Interviewer: The target is dihydroneopterin aldolase from Gammaproteobacteria.

Target sequence: MMDILFIDRLTVMAYIGINDWEKNCLQKLIFDLQLSCNTEFFEDHQSVVSYIDYTHVNQVILSLVSQKHFYLIEDVANLIANTLIEKFCIYWVRVKVNKPGAIHNACNVGICVERKNKTLLKSLKKS

Starting antibody Fv, with heavy (HC) and light (LC) chains each numbered sequentially: VH: EVTLKESGPALVKPTQTLTLTCTFSGFSLSTSNRAAGWIRQPPGKALEWLANIRFSIFKRYNPSLKNRLTISKDTSKNQVVLTMTNMDPVDTATYYCARADFLAFDVWGQGTMVTVSS VL: DIQMTQSPSSLSASVGDRVTITCLASEDIINWLAWYQQKPGKAPKLLIYAASFLQSGVPSRFSGSGSGTDYTLTISSLQPEDFATYYCQQHDKYPFTFGGGTKVEIK

A model of the two together, with the target as the first chain:
Amino acid sequence: MMDILFIDRLTVMAYIGINDWEKNCLQKLIFDLQLSCNTEFFEDHQSVVSYIDYTHVNQVILSLVSQKHFYLIEDVANLIANTLIEKFCIYWVRVKVNKPGAIHNACNVGICVERKNKTLLKSLKKS
Amino acid sequence: EVTLKESGPALVKPTQTLTLTCTFSGFSLSTSNRAAGWIRQPPGKALEWLANIRFSIFKRYNPSLKNRLTISKDTSKNQVVLTMTNMDPVDTATYYCARADFLAFDVWGQGTMVTVSS
Amino acid sequence: DIQMTQSPSSLSASVGDRVTITCLASEDIINWLAWYQQKPGKAPKLLIYAASFLQSGVPSRFSGSGSGTDYTLTISSLQPEDFATYYCQQHDKYPFTFGGGTKVEIK
């Protein structure tokens, strides 16, 4: 059984977008995250359980988003998803990035990406 | 409270295989997704990363050492083991084991000096 | 492999001085940079991870900054116990690589 850690509506001010005016203007990005946690893992008849500290997840997102100007929210979402998979060594993550106000007559525009750890998946299938 | 201690021979002859053991206290290798690794430091020189292990299946090696390295863990003894083949005098260094958090090394052993000479 | 170039290789400073050490990565390491302090005969000690996060138990006079390829360790008011060699390390991708070190000597 796989538990899911939720972090909803994490709000970060960021430099984002392809337009010239966006280079010097902080904009709000809103993140919804889902991460597999407490993943049980077997090798050589030994049980290993992964641990996730949601405070560390928050620190990672703030560091990554604040590092530079991003052009596309897809790039932000993919960077965060890949980083969480690799740095936390977790089975699965889903990252939704929302850019409010990107379309005049829409409340929100966003992208949702999903990533799995292919190496960890192979290890789970061995047992 | 978490401590790491390296053990192994202080003197190794050229071409021999070095085996180093890192013993963890205050921390269980069976209950964490944190990595353990080995770093060496030749006398008066900079640090060089050698290998990391996370769980039993995620192993990474410094490619500059051309498959001379093998890392494994023994959770029943709470140990991580590094094996390095075909030792040469240039491999003379202090060898450290360390635990990683976000792949930065937050806890280090005291190190063990390994001299490679005839 | 990501090369880490550290400067200066050594410096001398007085107690109370502000000290800065720079580390240049050969490619963007997306803030995955650590700083270590190593005193003679001792193992390295982690000071800062992910460019700017202070490790627990490290005095607040230590701070990290930078982004992309350029990173800086600052000691705001040098203390006698800060005599050491400082190393940067990228922890973005394998193989992990260290800078050449900066030796800080108390004048």

Designer: All the structures and binding effects here are computed predictions, not laboratory measurements.

Interviewer: The first mutant has aspartate in place of HC Phe55 and phenylalanine in place of LC Asp92. Does that hurt or help binding?

Designer: It is predicted to hurt, so the starting design remains the current lead. HC Phe55 rests against target Phe41, Val48, Ser50 and Cys89, while LC Asp92's backbone hydrogen-bonds to target Lys87. The mutant has no reliable pose. A charge may suit that largely nonpolar patch poorly, but either edit could be responsible.

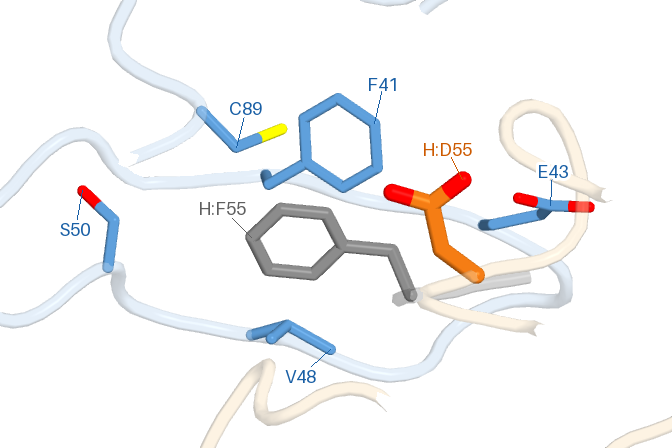
Aspartate in place of HC Phe55, overlaid on the earlier pose near target Phe41, Val48 and Cys89, with the old side chain gray, the new orange and target residues blue. Here and below, any dashes link polar atoms that lie close in one sampled model; the text counts only contacts that most of the models share.

Interviewer: How does a mutant with glutamate in place of HC Arg54 and leucine in place of LC Phe53 compare?

Designer: It is predicted to bind more weakly, and is dropped. HC Arg54 hydrogen-bonds to the backbone of target Glu86 and Lys87, and LC Phe53 lies against target Gln59 and Ser63. Glutamate cannot donate those bonds, which may matter, though the new pose is too uncertain to tell.

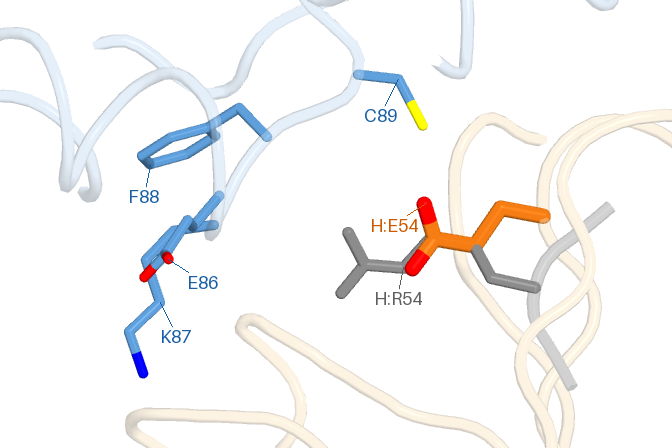
Glutamate in place of HC Arg54, with target Glu86, Lys87 and Cys89.

Interviewer: Would aspartate in place of HC Leu103 and isoleucine in place of LC Asn31 make a better binder?

Designer: Probably, yes. The predicted gain is large, and this becomes the current lead. HC Leu103 only grazes target Lys87, whereas aspartate forms a salt bridge with it. LC Ile31 trades a hydrogen bond to target Ser63's backbone for packing against target Leu64 and Gln67. Both charge pairing and nonpolar contact plausibly contribute.

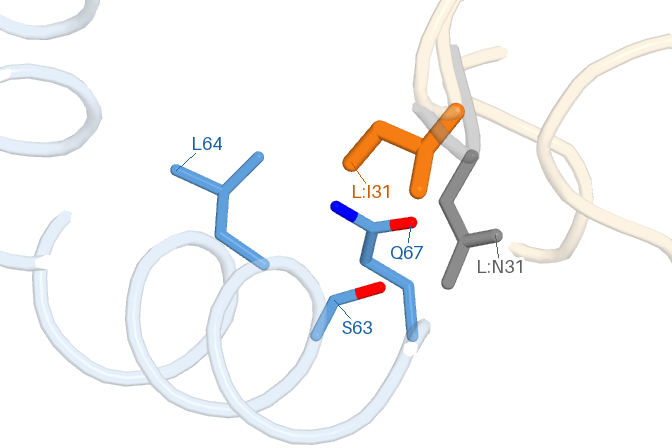
Isoleucine in place of LC Asn31, with target Ser63, Leu64 and Gln67.

Interviewer: Is binding better with phenylalanine in place of LC Ile30 and aspartate in place of LC Trp32?

Designer: No, it is predicted to be far worse, so neither stays. LC Ile30 only brushes the target, but LC Trp32 lies against target Thr83 and Lys87. No dependable pose emerges. I suspect the loss of the broad tryptophan ring, although the edits are not separated.

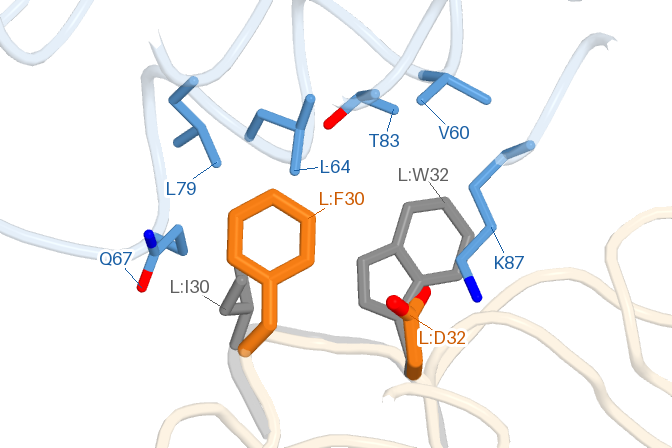
Phenylalanine in place of LC Ile30 and aspartate in place of LC Trp32, overlaid on the earlier pose near target Leu64, Thr83 and Lys87.

Interviewer: Does leucine in place of both HC Phe55 and HC Phe102 hurt or help?

Designer: It helps in the prediction, and becomes the current lead. HC Leu55 keeps contact with target Val48 but gives up Phe41, Glu43 and Leu120. HC Leu102 meets target His56, Lys87 and Phe88, as the ring does. Neither site seems to need an aromatic, but the contacts don't explain the gain.

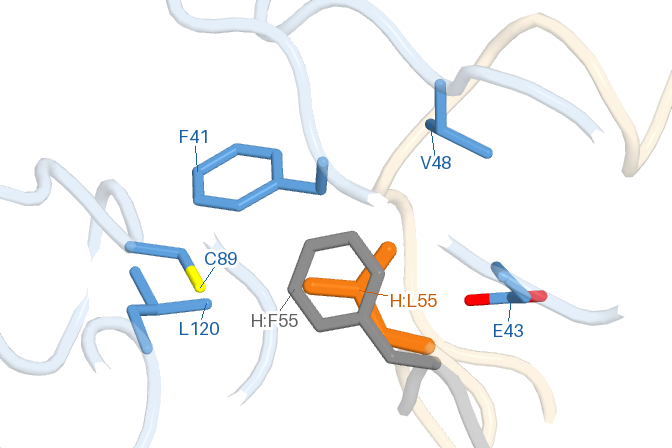
Leucine in place of HC Phe55, with target Phe41, Glu43 and Val48.

Interviewer: Describe binding with valine in place of HC Ile57 and arginine in place of HC Asp101.

Designer: Predicted binding is about that of the current lead, which stays. Both isoleucine and valine touch target Thr119. Arginine leans on target His56, which aspartate hardly reaches, without evident benefit.

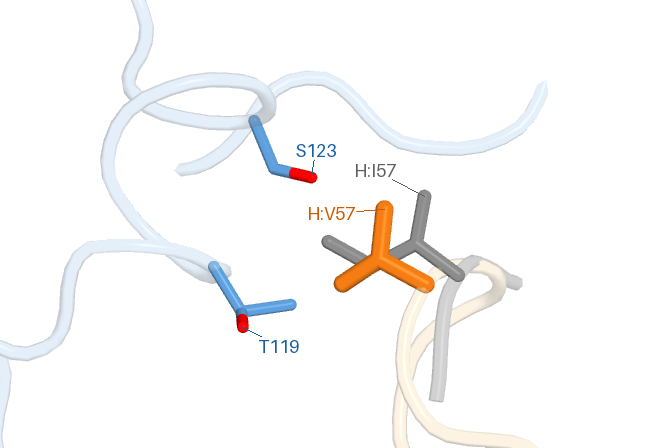
Valine in place of HC Ile57, with target Thr119 and Ser123.

Interviewer: Would glutamine in place of HC Asp103 and leucine in place of LC Ile30 be an improvement?

Designer: Probably not; predicted binding is worse, and both are dropped. Glutamine hydrogen-bonds to target Lys87 and rests against it, but the salt bridge is gone. LC Leu30 also loosens contact with target Gln67. That fits a preference for negative charge at HC 103 without isolating it.

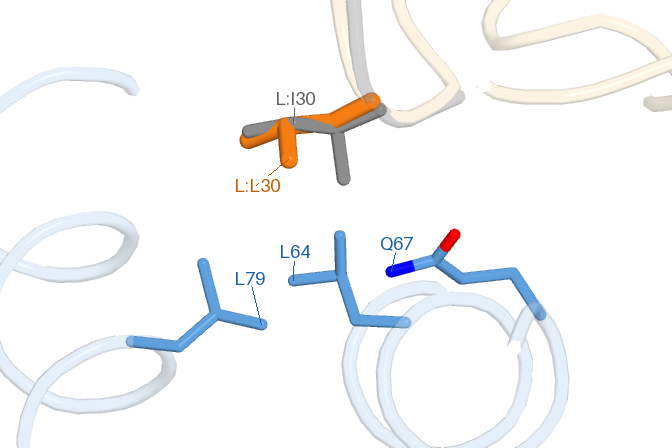
Leucine in place of LC Ile30, with target Leu64, Gln67 and Leu79.

Interviewer: Does it bind better with tyrosine in place of HC Ile57 and glutamine in place of HC Phe58?

Designer: No, modelled binding is about the same, so the current lead stands. Tyrosine exchanges target Thr119 for Lys122 and Ser123, while glutamine retains phenylalanine's contacts with target Thr119 and Leu120. This target helix appears to accept varied partners.

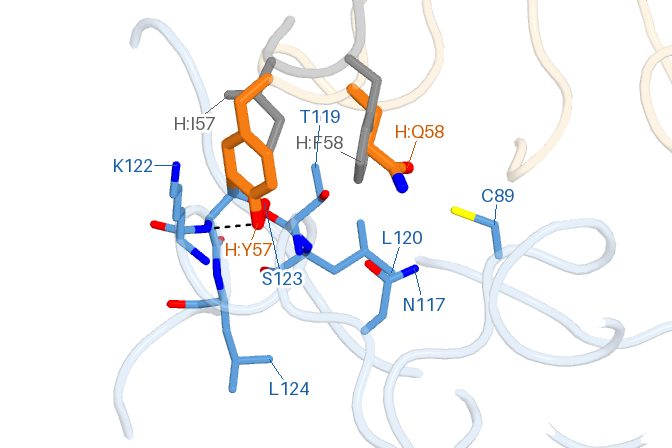
Tyrosine in place of HC Ile57 and glutamine in place of HC Phe58, with target Thr119, Leu120, Lys122 and Ser123.

Interviewer: Do phenylalanine in place of HC Arg54 and aspartate in place of HC Ser56 hurt or help?

Designer: They hurt predicted binding badly, and neither is kept. Phenylalanine still touches target Cys89, but aspartate loses serine's packing and backbone hydrogen bond with target Glu43. The pose shifts, and HC Lys73 loses its salt bridge to that glutamate. Repulsion between the acids is one possible cause.

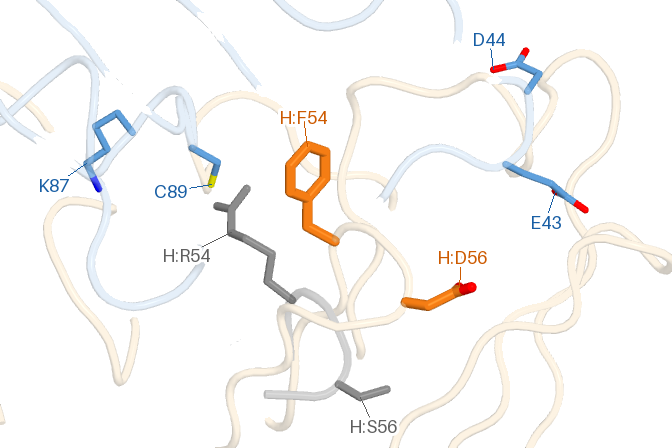
Phenylalanine in place of HC Arg54 and aspartate in place of HC Ser56, with target Glu43, Asp44 and Cys89.

Interviewer: How does glycine in place of both HC Asp101 and HC Leu102 compare?

Designer: That mutant is expected to bind far more weakly, and is set aside. HC 101 has little contact to lose, but HC Leu102 sits against target His56, Lys87 and Phe88, while glycine merely skims Lys87. Lost packing and a floppier loop could both contribute.

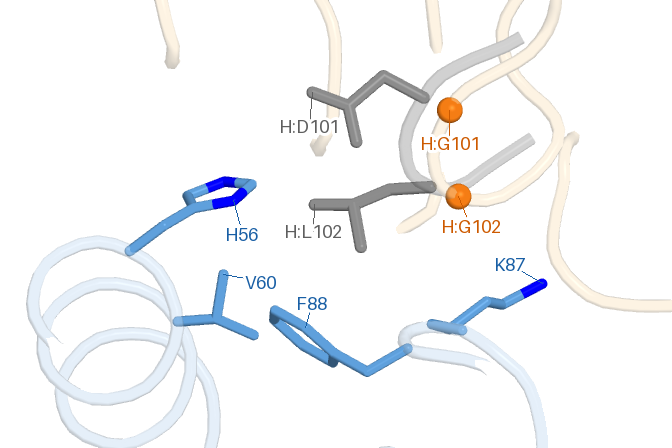
Glycine in place of HC Asp101 and HC Leu102, with target His56, Lys87 and Phe88.

Interviewer: Would serine in place of HC Phe58 and histidine in place of LC Phe53 improve the binder?

Designer: Probably not; it looks worse in the prediction, so the current lead stays. Serine loses hold of target Thr119 and Leu120, perhaps being too short. Histidine keeps target Gln59 and hydrogen-bonds to Ser63, but loses Val60. HC Leu102 and LC Tyr49 also stop packing against target His56, so the cost may be shared.

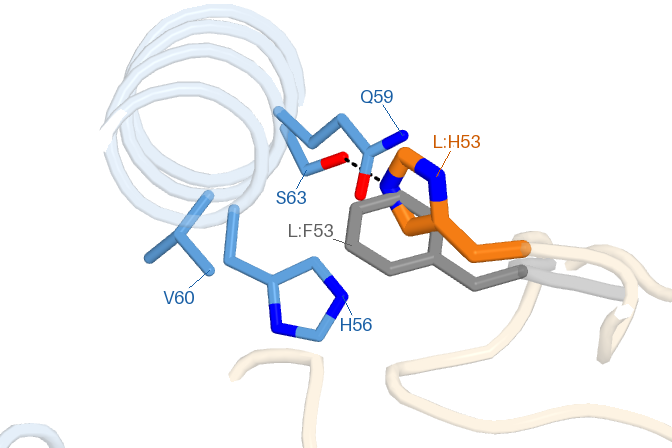
Histidine in place of LC Phe53, with target Gln59, Val60 and Ser63.

Interviewer: Is binding better with leucine in place of HC Asn33 and isoleucine in place of HC Asp101?

Designer: Yes, it is predicted to be better, making this the current lead. HC Leu33 keeps asparagine's contact with target Ser50 and adds Phe41 and Val48. HC Ile101 settles against target His56, which aspartate only brushes. Covering these rings and the valine with nonpolar side chains likely helps, though neither edit earns the credit alone.

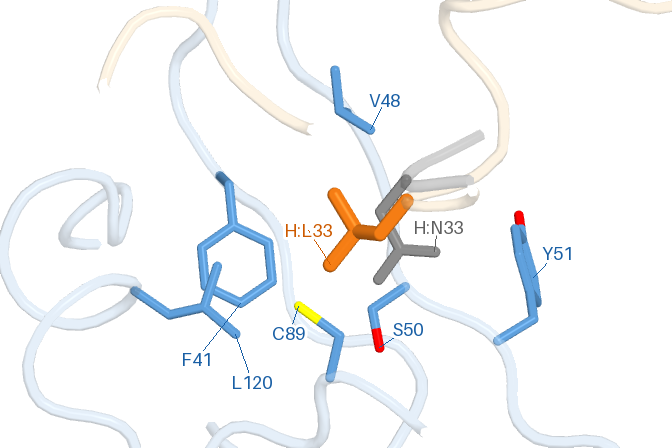
Leucine in place of HC Asn33, with target Phe41, Val48 and Ser50.

Interviewer: Take leucine in place of HC Phe58 and aspartate in place of LC His91. Do they hurt or help?

Designer: Neither, as computed, so they are not carried forward. Leucine keeps target Thr119 and adds Leu120. LC Asp91 retains the backbone hydrogen bond to target Lys87 and adds a salt bridge, but LC Asp92 loses its own backbone bond there. With HC Asp103 already pairing with that lysine, another acid may add little.

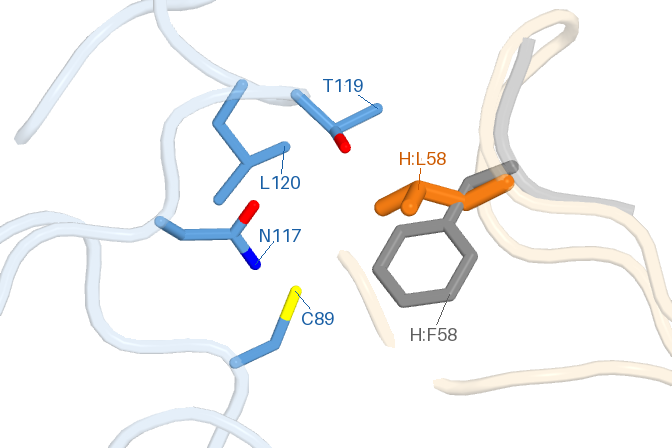
Leucine in place of HC Phe58, with target Thr119 and Leu120.

Interviewer: How does it bind with arginine in place of HC Ser30 and valine in place of HC Ile57?

Designer: It is predicted to bind much like the current lead, which stays. Arginine lies against target Gln46, where serine makes only glancing contact, and valine meets target Thr119 instead of Lys122. These contacts seem to carry little weight.

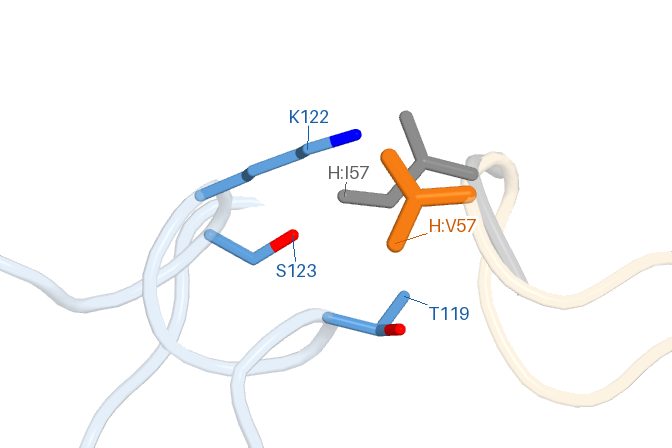
Valine in place of HC Ile57, with target Thr119, Lys122 and Ser123.

Interviewer: Would glutamate in place of HC Ile57 and histidine in place of LC Trp32 make it better?

Designer: Probably not; the prediction is far worse, and both are discarded. HC Ile57 touches target Lys122, and LC Trp32 spans target Val60, Thr83 and Lys87. The mutant cannot be placed with confidence. Both mutants lacking this tryptophan fare badly, which points to its large ring, though the new charge could also cost something.

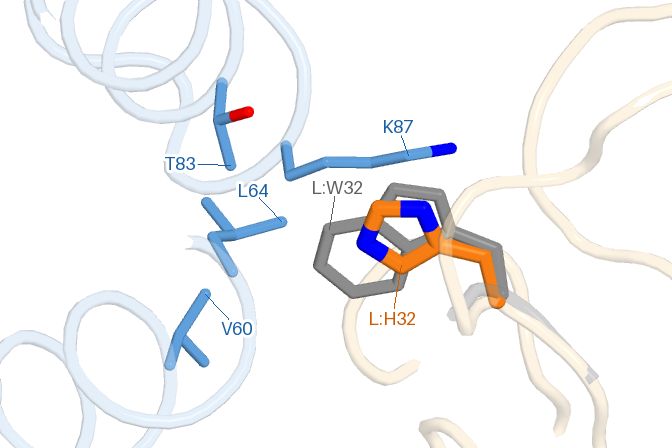
Histidine in place of LC Trp32, overlaid on the earlier pose near target Val60, Thr83 and Lys87.

Interviewer: Does it bind better with arginine in place of HC Ser30 and tyrosine in place of HC Leu102?

Designer: No, expected binding is about the same, and the current lead holds. Arginine again reaches target Gln46. Tyrosine keeps leucine's contacts and adds a hydrogen bond to target His56, but HC Ile101 and LC Tyr49 lose their packing there, possibly cancelling any gain.

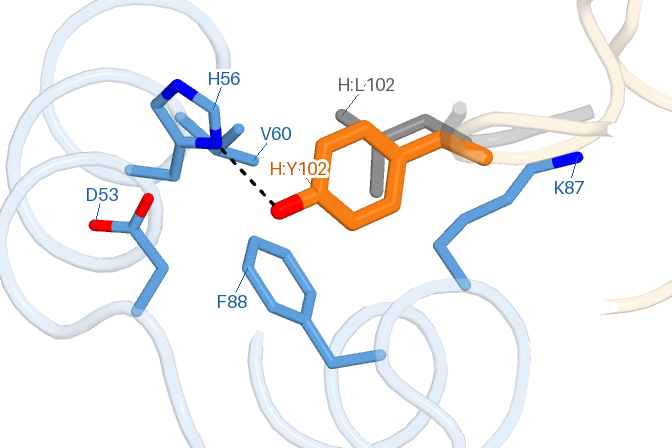
Tyrosine in place of HC Leu102, with target His56, Lys87 and Phe88.

Interviewer: Do valine in place of HC Ile57 and leucine in place of LC Phe53 hurt or help?

Designer: Neither, in the prediction, so they are not adopted. Valine leaves target Lys122 and just grazes Ser123. Leucine keeps target Gln59 but gives up His56, Val60 and Ser63. That tolerance suggests glutamate at HC 54 is the main problem in the earlier mutant sharing this leucine, although the backgrounds differ.

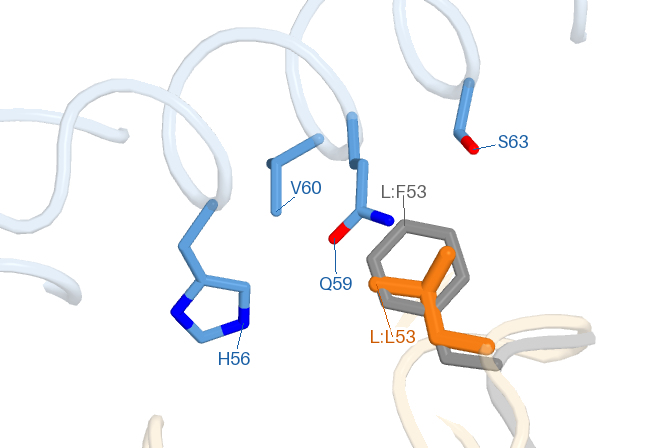
Leucine in place of LC Phe53, with target His56, Gln59, Val60 and Ser63.

Interviewer: Which design ranks best overall?

Designer: The one carrying HC Leu33, Leu55, Ile101, Leu102 and Asp103 with LC Ile31. It is predicted to bind far better than the start, with a confidently modelled interface.

Its sequence: VH: EVTLKESGPALVKPTQTLTLTCTFSGFSLSTSLRAAGWIRQPPGKALEWLANIRLSIFKRYNPSLKNRLTISKDTSKNQVVLTMTNMDPVDTATYYCARAILDAFDVWGQGTMVTVSS VL: DIQMTQSPSSLSASVGDRVTITCLASEDIIIWLAWYQQKPGKAPKLLIYAASFLQSGVPSRFSGSGSGTDYTLTISSLQPEDFATYYCQQHDKYPFTFGGGTKVEIK

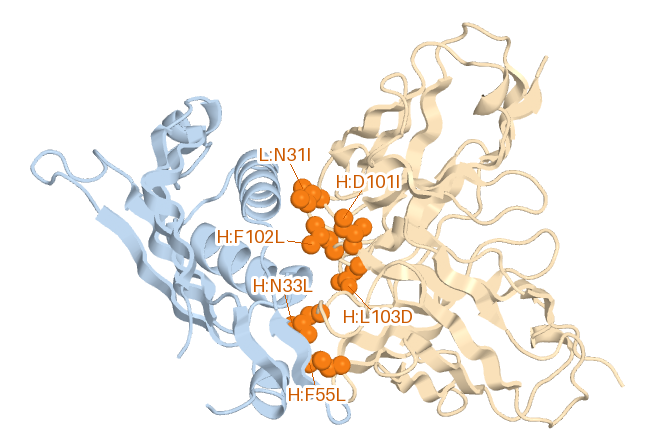
The whole final complex, with the target pale blue, the binder pale orange and side chains that differ from the start as orange spheres.

Interviewer: What does this target want from a binder?

Designer: The edits come in pairs, so preferences at single positions are inferences. Around target Lys87, the predictions favor an acid at HC 103, tryptophan at LC 32, and a substantial side chain such as leucine at HC 102, which also reaches target His56 and Phe88.

They also favor aliphatic side chains: leucine at HC 33 against target Phe41 and Val48, leucine nearby at HC 55, isoleucine at HC 101 against target His56, and isoleucine at LC 31 against target Leu64 and Gln67. HC Arg54, beside target Cys89, and HC Ser56, bonded to target Glu43, look worth keeping.

There is more freedom elsewhere: HC 30 accepts arginine, HC 57 valine or tyrosine, HC 58 glutamine or leucine, and LC 53 leucine. The predictions argue against acids at HC 54 to 56, glycines at HC 101 and 102, losing the charge at HC 103, shrinking LC Trp32, and combining serine at HC 58 with histidine at LC 53.